# Fitting a nanobody to a mixed aromatic and charged site

This site on a nucleic acid-binding protein from Planctomycetota sets aromatic side chains among acids, lysines and exposed loop backbone. A binder has to cover the greasy surfaces without stranding the polar groups beside them.

Target sequence: MIFVDTWAWIGMADDTDQYHAAVIKQHRKLLKKNRRYVTTDAVLGELIDYLYDATAEPQARAFIRGLLGKANAGTLQLVHISPEYFQRAWQMRQKYHDKPDISFVDFTSMVVMQDLGIVDVFTGDAHFKKVNLGFRLFP

Starting nanobody: QVQLAESGGGLVQPGGSLRLSCSASGGIDFKGYVGWYRQAPGKQRELVASINILKGNKTNYADSVKGRFTISRDNVEKRVYLEMNNLKPEDTAVYYCNADILAEDYWGQGTQVTVSS

Here is the predicted structure of the unmutated complex.
């Protein structure tokens, strides 16, 4: 399994993104290796906000509906941030108080990854390295 | 290989203003984290201000610069700026741009800011 961060979703969804071609190439490589994608509702929230600002509404709507359809079909694992996940992310925020530039959403992603035993993350954002928890980044 | 370039440093009197600029080589646009750090001689490098473009342009500031410094992004020029107003002698340092590009952490070579009478 590989966790998919907002950075990677944007690269897939927005064909004007400078990393679009590279992200699509990596996406196809991961699919060829039968890698199952995992993401969270918190990540989708960031993605929705970005796409509704950066792309035409029908384009944003179609992409989000596609992801939700894949989640319903079980081909994308969509994890909801439970009260327990929220509390654990809050504990991580406090532990890493010296890194205020890491977002709370990133901490919720890290908690989900740890709970599911996932070390691989599809992102170009280096914050997952900065916590030194053994995460492996795929840009 | 990506390189970050800082510009806009210099010598100013207390109360003066400077605007630092950071860009990435190869026409690369910033899409995620960009931070300005500073290091005075004999001190640890410290975060001054940061912006996360992917996170709704969320900004953070060190307490020592709040209300005086402003970090911003220009997506047309593909630059991140640090506007420094009401400069004080304690702001004297080498200022570094830091950015996350394709899961790698990049640093510029630094630009000197000197605030002196």
């Amino acid at each position: 399994m590989i966790f998919v961060d907002t950075w990677a979703w944007i690269g897939m969804a927005d064909d004007t993104d400078q990393y679009h071609a590279a992200v699509i190439k990596q996406h196809r490589k991961l699919l060829k290796k039968n890698r199952r994608y995992v993401t969270t509702d918190a990540v989708l929230g960031e993605l929705i906000d970005y796409l509704y600002d950066a792309t035409a509404e029908p384009q944003a709507r179609a992409f989000i509906r596609g992801l939700l359809g894949k989640a319903n079909a079980g081909t994308l694992q969509l994890v909801h941030i439970s009260p327990e996940y929220f509390q654990r992310a809050w504990q991580m925020r406090q532990k890493y108080h010296d890194k205020p530039d890491i977002s709370f959403v990133d901490f919720t992603s890290m908690v989900v990854m740890q709970d599911l035993g996932i070390v691989d993350v599809f992102t170009g954002d280096a914050h997952f390295k900065k916590v030194n928890l053994g995460f492996r980044l795929f840009p | 290989q990506v390189q970050l370039a800082e510009s806009g440093g210099g010598l100013v009197q207390p109360g003066g203003s400077l605007r630092l600029s950071c860009s990435a080589s190869g026409g690369i646009d910033f899409k995620g984290y960009v931070g300005w750090y500073r290091q005075a001689p004999g001190k640890q490098r410290e975060l001054v201000a940061s912006i996360n473009i992917l996170k709704g342009n969320k900004t953070n500031y060190a307490d020592s610069v709040k209300g005086r410094f402003t970090i911003s992004r220009d997506n047309v020029e593909k630059r991140v700026y640090l506007e420094m107003n009401n400069l004080k002698p304690e702001d004297t340092a080498v200022y570094y741009c830091n950015a996350d590009i394709l899961a790698e952490d990049y640093w510029g070579q630094g630009t000197q800011v000197t605030v002196s009478s």

All structures and binding outcomes here are computed, and none has been measured. Numbering runs sequentially along each chain rather than following an antibody scheme. Each step edits the binder and is compared with the baseline, the best design so far.

## Lys31 to Trp, Glu104 to Asp

Binder Lys31, in CDR1, lies against target Asp17 and Tyr19 and forms a salt bridge with that aspartate. Glu104, in CDR3, pairs with target Lys129.

The variant is predicted to bind the target far worse, and no reliable complex emerges. Tryptophan gives up a charge and aspartate shortens an acid, so both salt bridges may suffer.

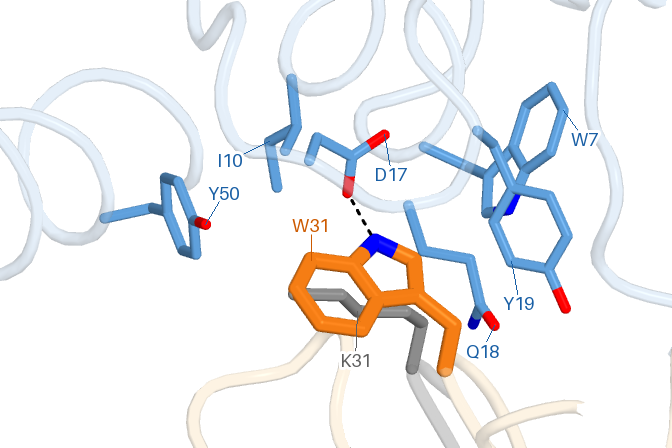
Lys31 to Trp near target Asp17 and Tyr19, with the old side chain gray, the new one orange and target residues blue. These views use one predicted model apiece and draw its polar contacts as dashes; the text counts only contacts that most of the models share.

## Tyr33 to Asn, Glu104 to Asp

Binder Tyr33, in CDR1, rests on target Asp101 and His127, while Glu104 reaches target Lys129.

Carrying these edits, the binder is expected to attach far less firmly, with no dependable placement. Asparagine offers little of a ring's packing surface, but the shortened acid, shared with the previous step, could also be responsible.

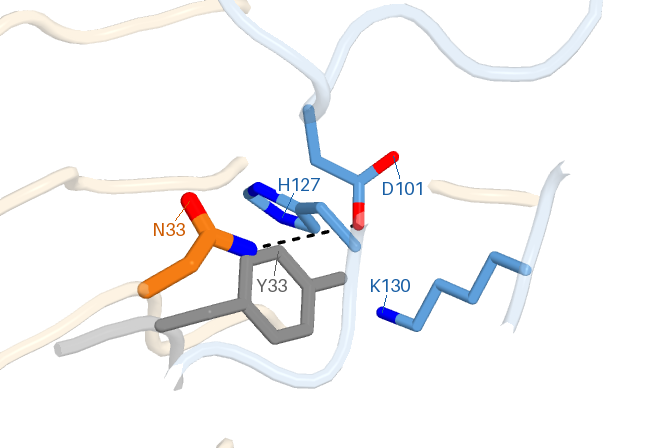
Tyr33 to Asn beside target Asp101, His127 and Lys130.

## Ile28 to Val, Asp29 to Glu, Leu102 to His, Ala103 to Lys

In CDR1, Ile28 grazes target Gln18 and Tyr19, and the Asp29 backbone hydrogen-bonds to that glutamine. In CDR3, Leu102 meets target Trp7, Tyr19 and Pro139. Ala103 nestles against target Gly124, Leu137 and Pro139, its backbone bonding to Gly124 and Lys129.

The modelled association is far weaker than in the baseline, and its geometry is uncertain. Polar histidine and long, charged lysine plausibly suit this nonpolar patch poorly, though no edit is isolated.

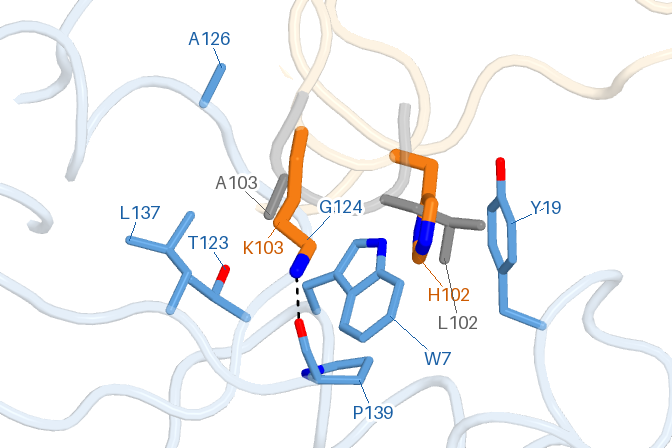
Ala103 to Lys and Leu102 to His among target Trp7, Tyr19, Gly124, Leu137 and Pro139.

## Ile28 to Thr, Leu102 to Ser

Binder Ile28 only brushes the target, whereas Leu102 sits against target Trp7, Tyr19 and Pro139.

This variant is predicted to bind far worse and finds no convincing orientation. Serine is the likelier cause, since it would leave those rings largely uncovered.

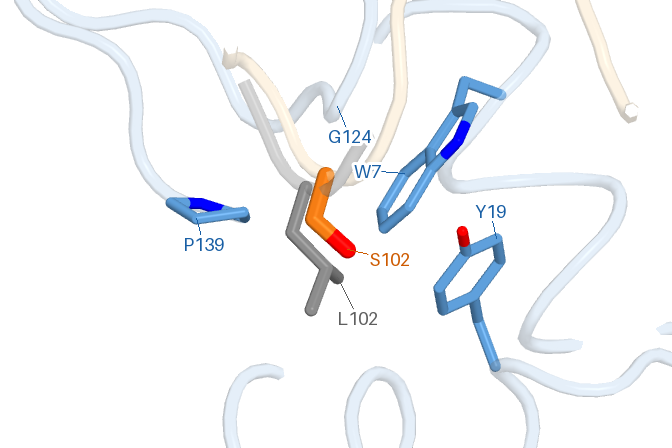
Leu102 to Ser near target Trp7, Tyr19 and Pro139.

## Lys58 to Ala, Asp100 to Ile, Leu102 to Phe, Ala103 to Ser

Lys58, in CDR2, has no lasting contact. Binder Asp100, in CDR3, pairs with target Lys130 and bonds to the target Ala126 backbone, but lies near the like-charged target Asp125. Leu102 and Ala103 flank target Pro139.

With these edits, computed attachment is far less firm, and no trustworthy complex forms. Isoleucine cannot make aspartate's polar contacts, which is one possible cause among several.

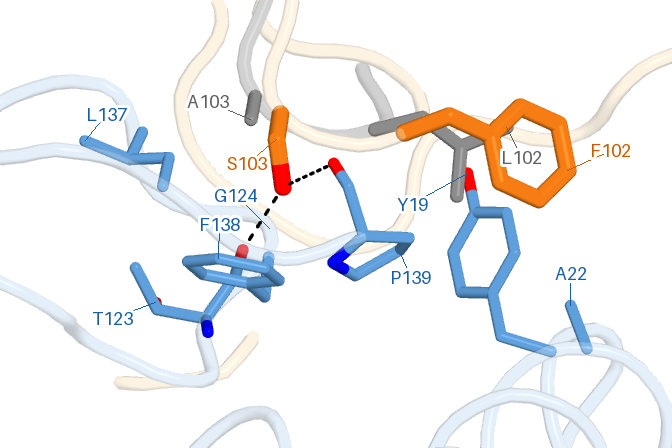
Ala103 to Ser and Leu102 to Phe near target Tyr19, Ala22, Leu137 and Pro139.

## Ser50 to Val, Leu54 to Phe, Asp100 to His, Ile101 to Met

In CDR2, Ser50 makes no persistent contact, and Leu54 leans on target Thr6, Trp7 and Ile10. Asp100 engages target Ala126 and Lys130, while Ile101 skims target Tyr19 and Gly124.

The predicted interaction is far weaker than the baseline's. With several edits and no reliable structure, the cause stays open.

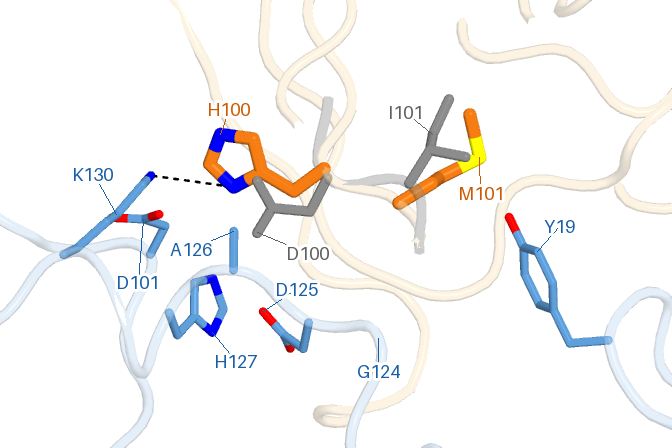
Asp100 to His and Ile101 to Met near target Tyr19, Gly124, Ala126 and Lys130.

## Leu54 to Ile

Binder Leu54 covers Thr6, Trp7 and Ile10 on a target helix. Isoleucine keeps its size but branches closer to the backbone.

The variant is predicted to bind better and becomes the baseline. Ile54 retains target Trp7 and Ile10 and leaves Thr6. The contacts alone do not explain the gain, though the stiffer side chain may fit more comfortably.

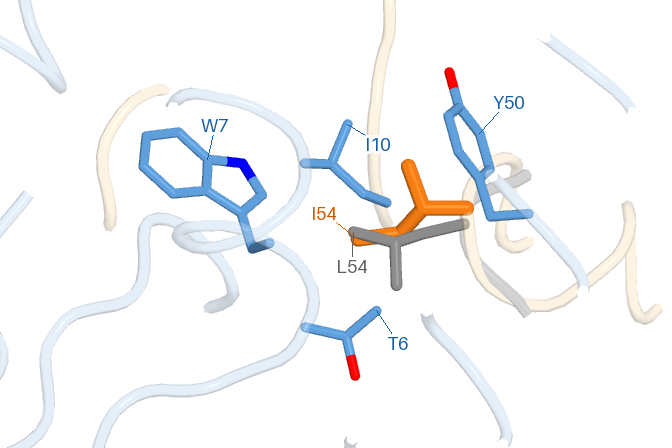
Leu54 to Ile against target Thr6, Trp7, Ile10 and Tyr50.

## Leu102 to Phe

Binder Leu102 touches target Trp7, Tyr19 and Pro139, and the edit puts a ring among them.

Carrying it, the binder is expected to attach about as firmly, so the baseline keeps leucine. Phe102 holds those contacts and adds target Ala22, while binder Asn60 gains a hydrogen bond to the target Pro100 backbone. The pocket appears to accept a larger hydrophobic group without clearly rewarding it.

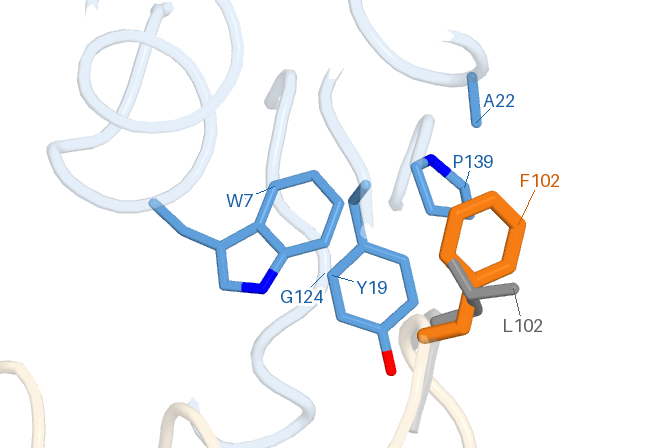
Leu102 to Phe among target Trp7, Tyr19, Ala22 and Pro139.

## Tyr33 to Glu, Ile54 to Val, Asp100 to Glu, Glu104 to Tyr

Binder Tyr33 now rests on target Asp101, and Ile54 on target Trp7 and Ile10. Asp100 and Glu104 pair with target Lys130 and Lys129, respectively.

Modelled binding is far weaker than in the baseline, with no settled arrangement. Placing an acid beside target Asp101 and removing the partner of target Lys129 are both plausible costs.

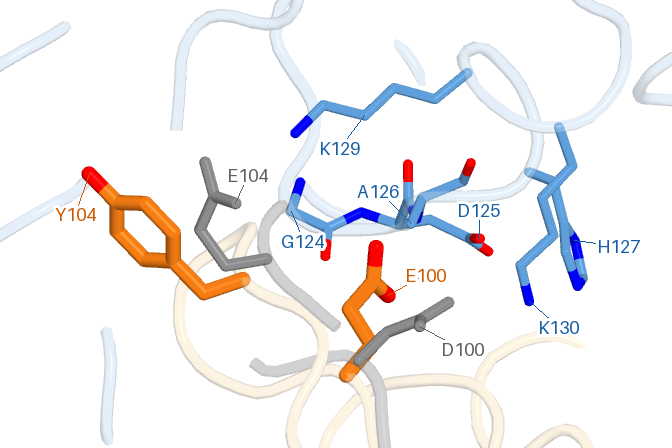
Asp100 to Glu and Glu104 to Tyr, laid onto the earlier design's pose near target Asp125, Lys129 and Lys130.

## Lys55 to Arg

Binder Lys55, in CDR2, forms salt bridges with target Glu46 and Asp106. It also lies against target Glu46 and Ser103 and hydrogen-bonds to the serine.

The variant is predicted to bind worse, and lysine stays. Arg55 keeps both salt bridges but loses the packing and the hydrogen bond, suggesting that shape matters here as well as charge.

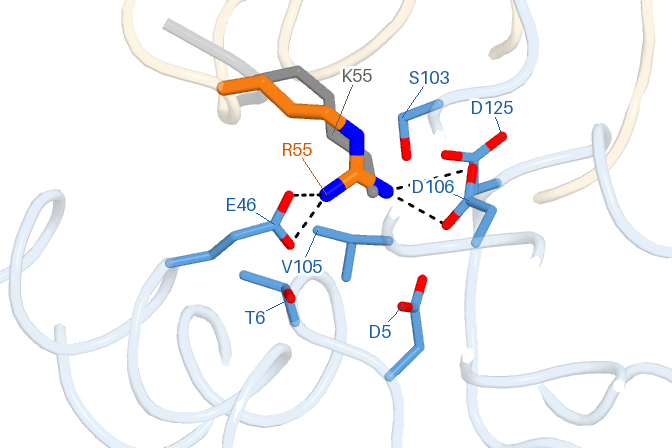
Lys55 to Arg near target Glu46, Ser103 and Asp106.

## Tyr33 to Phe, Asn57 to Gly, Leu102 to Phe, Asp105 to Glu

Binder Tyr33 contacts target Asp101, and Leu102 occupies the pocket by target Trp7 and Tyr19. Neither Asn57 in CDR2 nor Asp105 in CDR3 touches the target consistently.

With these edits, the binder is expected to attach more firmly, and all four enter the baseline. Phe33 meets target Asp101 and His127, Phe102 adds target Ala22, and Gly57 stays clear. The longer Glu105 reaches target Lys130. That salt bridge may contribute, particularly as Phe102 alone changed little, but the credit belongs to the group.

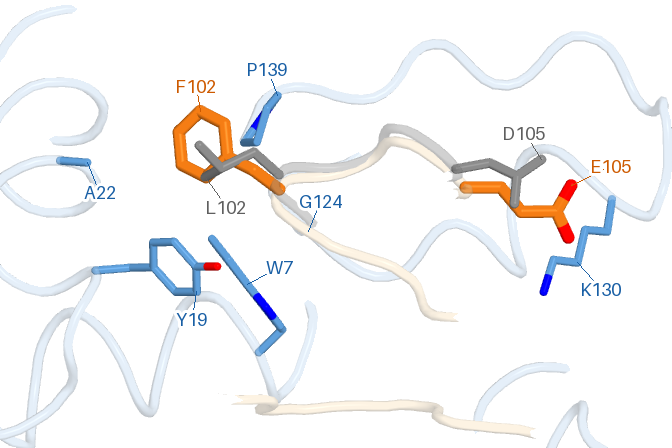
Leu102 to Phe and Asp105 to Glu with target Trp7, Tyr19, Ala22, Pro139 and Lys130.

## Lys55 to Arg on the updated baseline

Binder Lys55 still bridges target Glu46 and Asp106 and hydrogen-bonds to target Ser103.

In the arginine variant, the predicted association is weaker, so lysine again stays. This time Arg55 preserves those contacts and also packs against target Ser103, but neighbouring Ile54 loses its touch on target Tyr50. The structural cost differs between the two attempts, although both are consistent with arginine's broad tip fitting less easily.

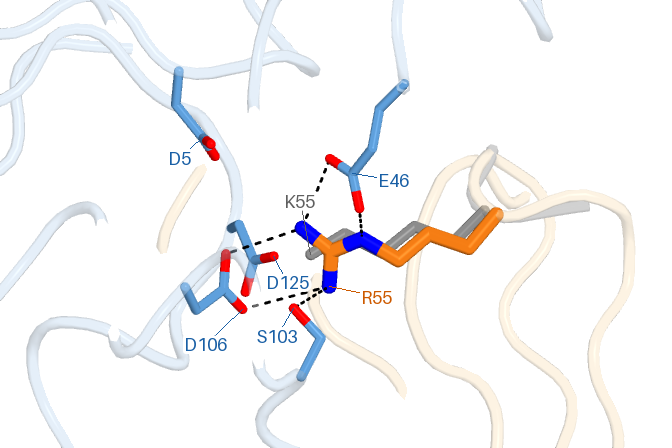
Lys55 to Arg among target Asp5, Glu46, Ser103 and Asp106.

## Ile54 to Tyr, Asp100 to Ser

Binder Ile54 lies on target Trp7, Ile10 and Tyr50. Asp100 engages target Ala126 and Lys130, close to the negative charge of target Asp125.

The variant is predicted to bind better, and both edits carry forward. Tyr54 keeps the hydrophobic contacts and adds packing and a hydrogen bond with target Asp17. Ser100 gives up the salt bridge but bonds to the backbone of target Gly124 and Ala126, probably relieving repulsion too. In CDR1, Gly27 and Asp29 gain contacts with target Gln18, while Lys31 leaves target Trp7 and Ile10. Either edit, or both, could account for the gain.

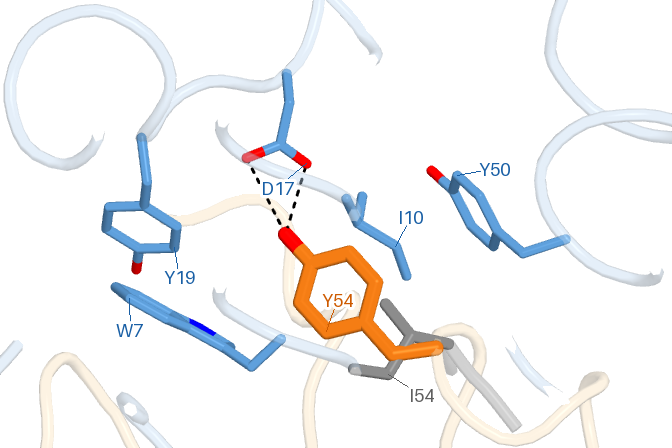
Ile54 to Tyr among target Trp7, Ile10, Asp17 and Tyr50.

## Asp29 to Ser, Glu104 to Trp

Binder Asp29 rests on target Gln18 and bonds to it through its backbone. Glu104 pairs with target Lys129.

Carrying these edits, the binder is expected to attach far less firmly and has no credible placement. Serine could in principle keep a backbone bond, so replacing the salt bridge with a bulky ring seems the likelier cost.

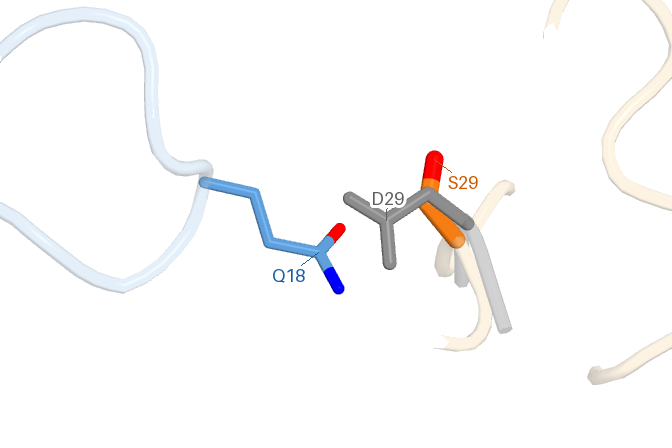
Asp29 to Ser beside target Gln18.

## Lys55 to Gly, Ser100 to Asp

Binder Lys55 bridges target Glu46 and Asp106, and Ser100 bonds to the backbone of target Gly124 and Ala126.

The computed interaction is far weaker than in the baseline, with no reliable geometry. Earlier baselines tolerated Asp100, so suspicion falls mainly on glycine, which leaves two target acids without their partner.

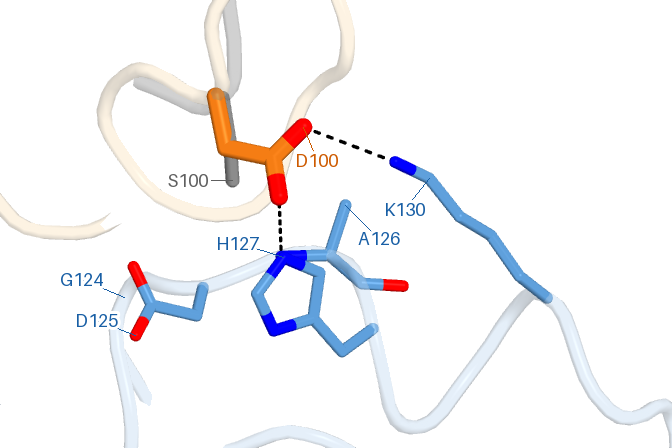
Ser100 to Asp near target Gly124, Asp125, Ala126 and Lys130.

## Tyr54 to Thr

Binder Tyr54 spans target Trp7, Ile10, Asp17 and Tyr50 and hydrogen-bonds to the aspartate.

The variant is predicted to bind far worse and is set aside. Thr54 touches only target Thr6. Binder Lys31 picks up target Trp7 and Asp17, while Gly27 and Asp29 lose contacts with target Gln18. Threonine is probably too small and polar for a surface that leucine, isoleucine and tyrosine all cover.

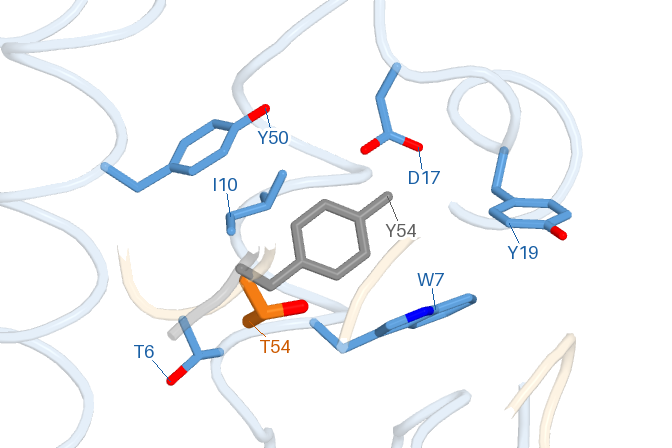
Tyr54 to Thr near target Thr6, Trp7, Ile10, Asp17 and Tyr50.

## Lys31 to Glu, Phe102 to Val

Binder Lys31 now hydrogen-bonds to target Tyr50, and Phe102 contacts target Trp7, Tyr19, Ala22 and Pro139.

With this pair, predicted attachment is far less firm, and no dependable complex appears. Valine may underfill the pocket, and glutamate may be repelled by target Asp17.

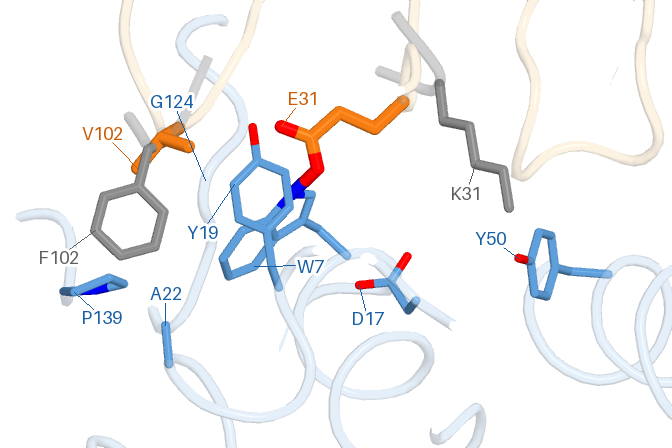
Phe102 to Val and Lys31 to Glu near target Trp7, Asp17, Tyr19, Tyr50 and Pro139.

## Phe33 to Thr, Ala103 to Thr

Binder Phe33 covers target Asp101 and His127. Ala103 fits against target Gly124, Leu137 and Pro139, with backbone bonds to Gly124 and Lys129.

The modelled association is far weaker than in the baseline, and its orientation is unresolved. One threonine removes a ring, and the other may crowd a close backbone approach.

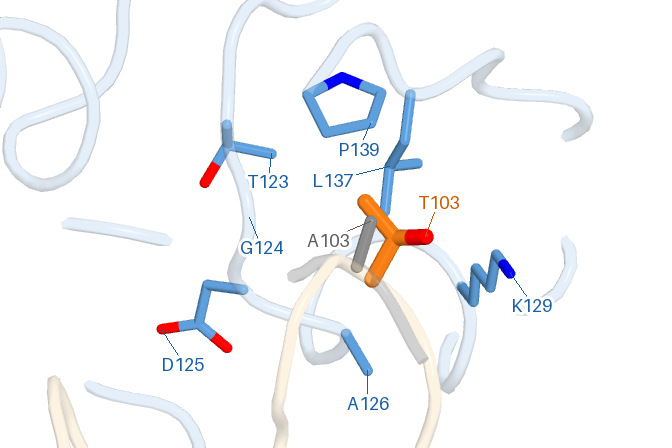
Ala103 to Thr near target Gly124, Lys129, Leu137 and Pro139.

## What this target wants

The best design carries Phe33, Tyr54, Gly57, Ser100, Phe102 and Glu105. It is predicted to bind far better than the starting nanobody, with a confidently modelled interface.

Final sequence: QVQLAESGGGLVQPGGSLRLSCSASGGIDFKGFVGWYRQAPGKQRELVASINIYKGGKTNYADSVKGRFTISRDNVEKRVYLEMNNLKPEDTAVYYCNASIFAEEYWGQGTQVTVSS

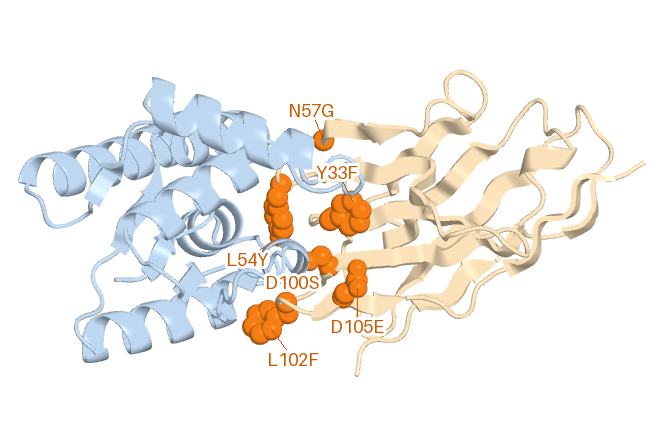
The final complex, with the target pale blue, the binder pale orange and side chains that differ from the start as orange spheres.

Single edits give the clearest guidance. The predictions favor a substantial, largely hydrophobic side chain at binder position 54 over target Trp7 and Ile10, with tyrosine also reaching target Asp17. They favor lysine over arginine at 55, facing target Glu46 and Asp106, and accept leucine or phenylalanine at 102 against target Trp7, Tyr19 and Pro139.

Combined edits give more tentative guidance. The predictions favor a ring at binder position 33, serine at 100 for the target's loop backbone, and alanine at 103 for a close approach to target Gly124. Glutamates at 104 and 105 pair with target Lys129 and Lys130. Avoid small or polar replacements at 33, 54 and 102, extra bulk at 103, and edits that leave the target's acid pair or Lys129 without an opposite charge.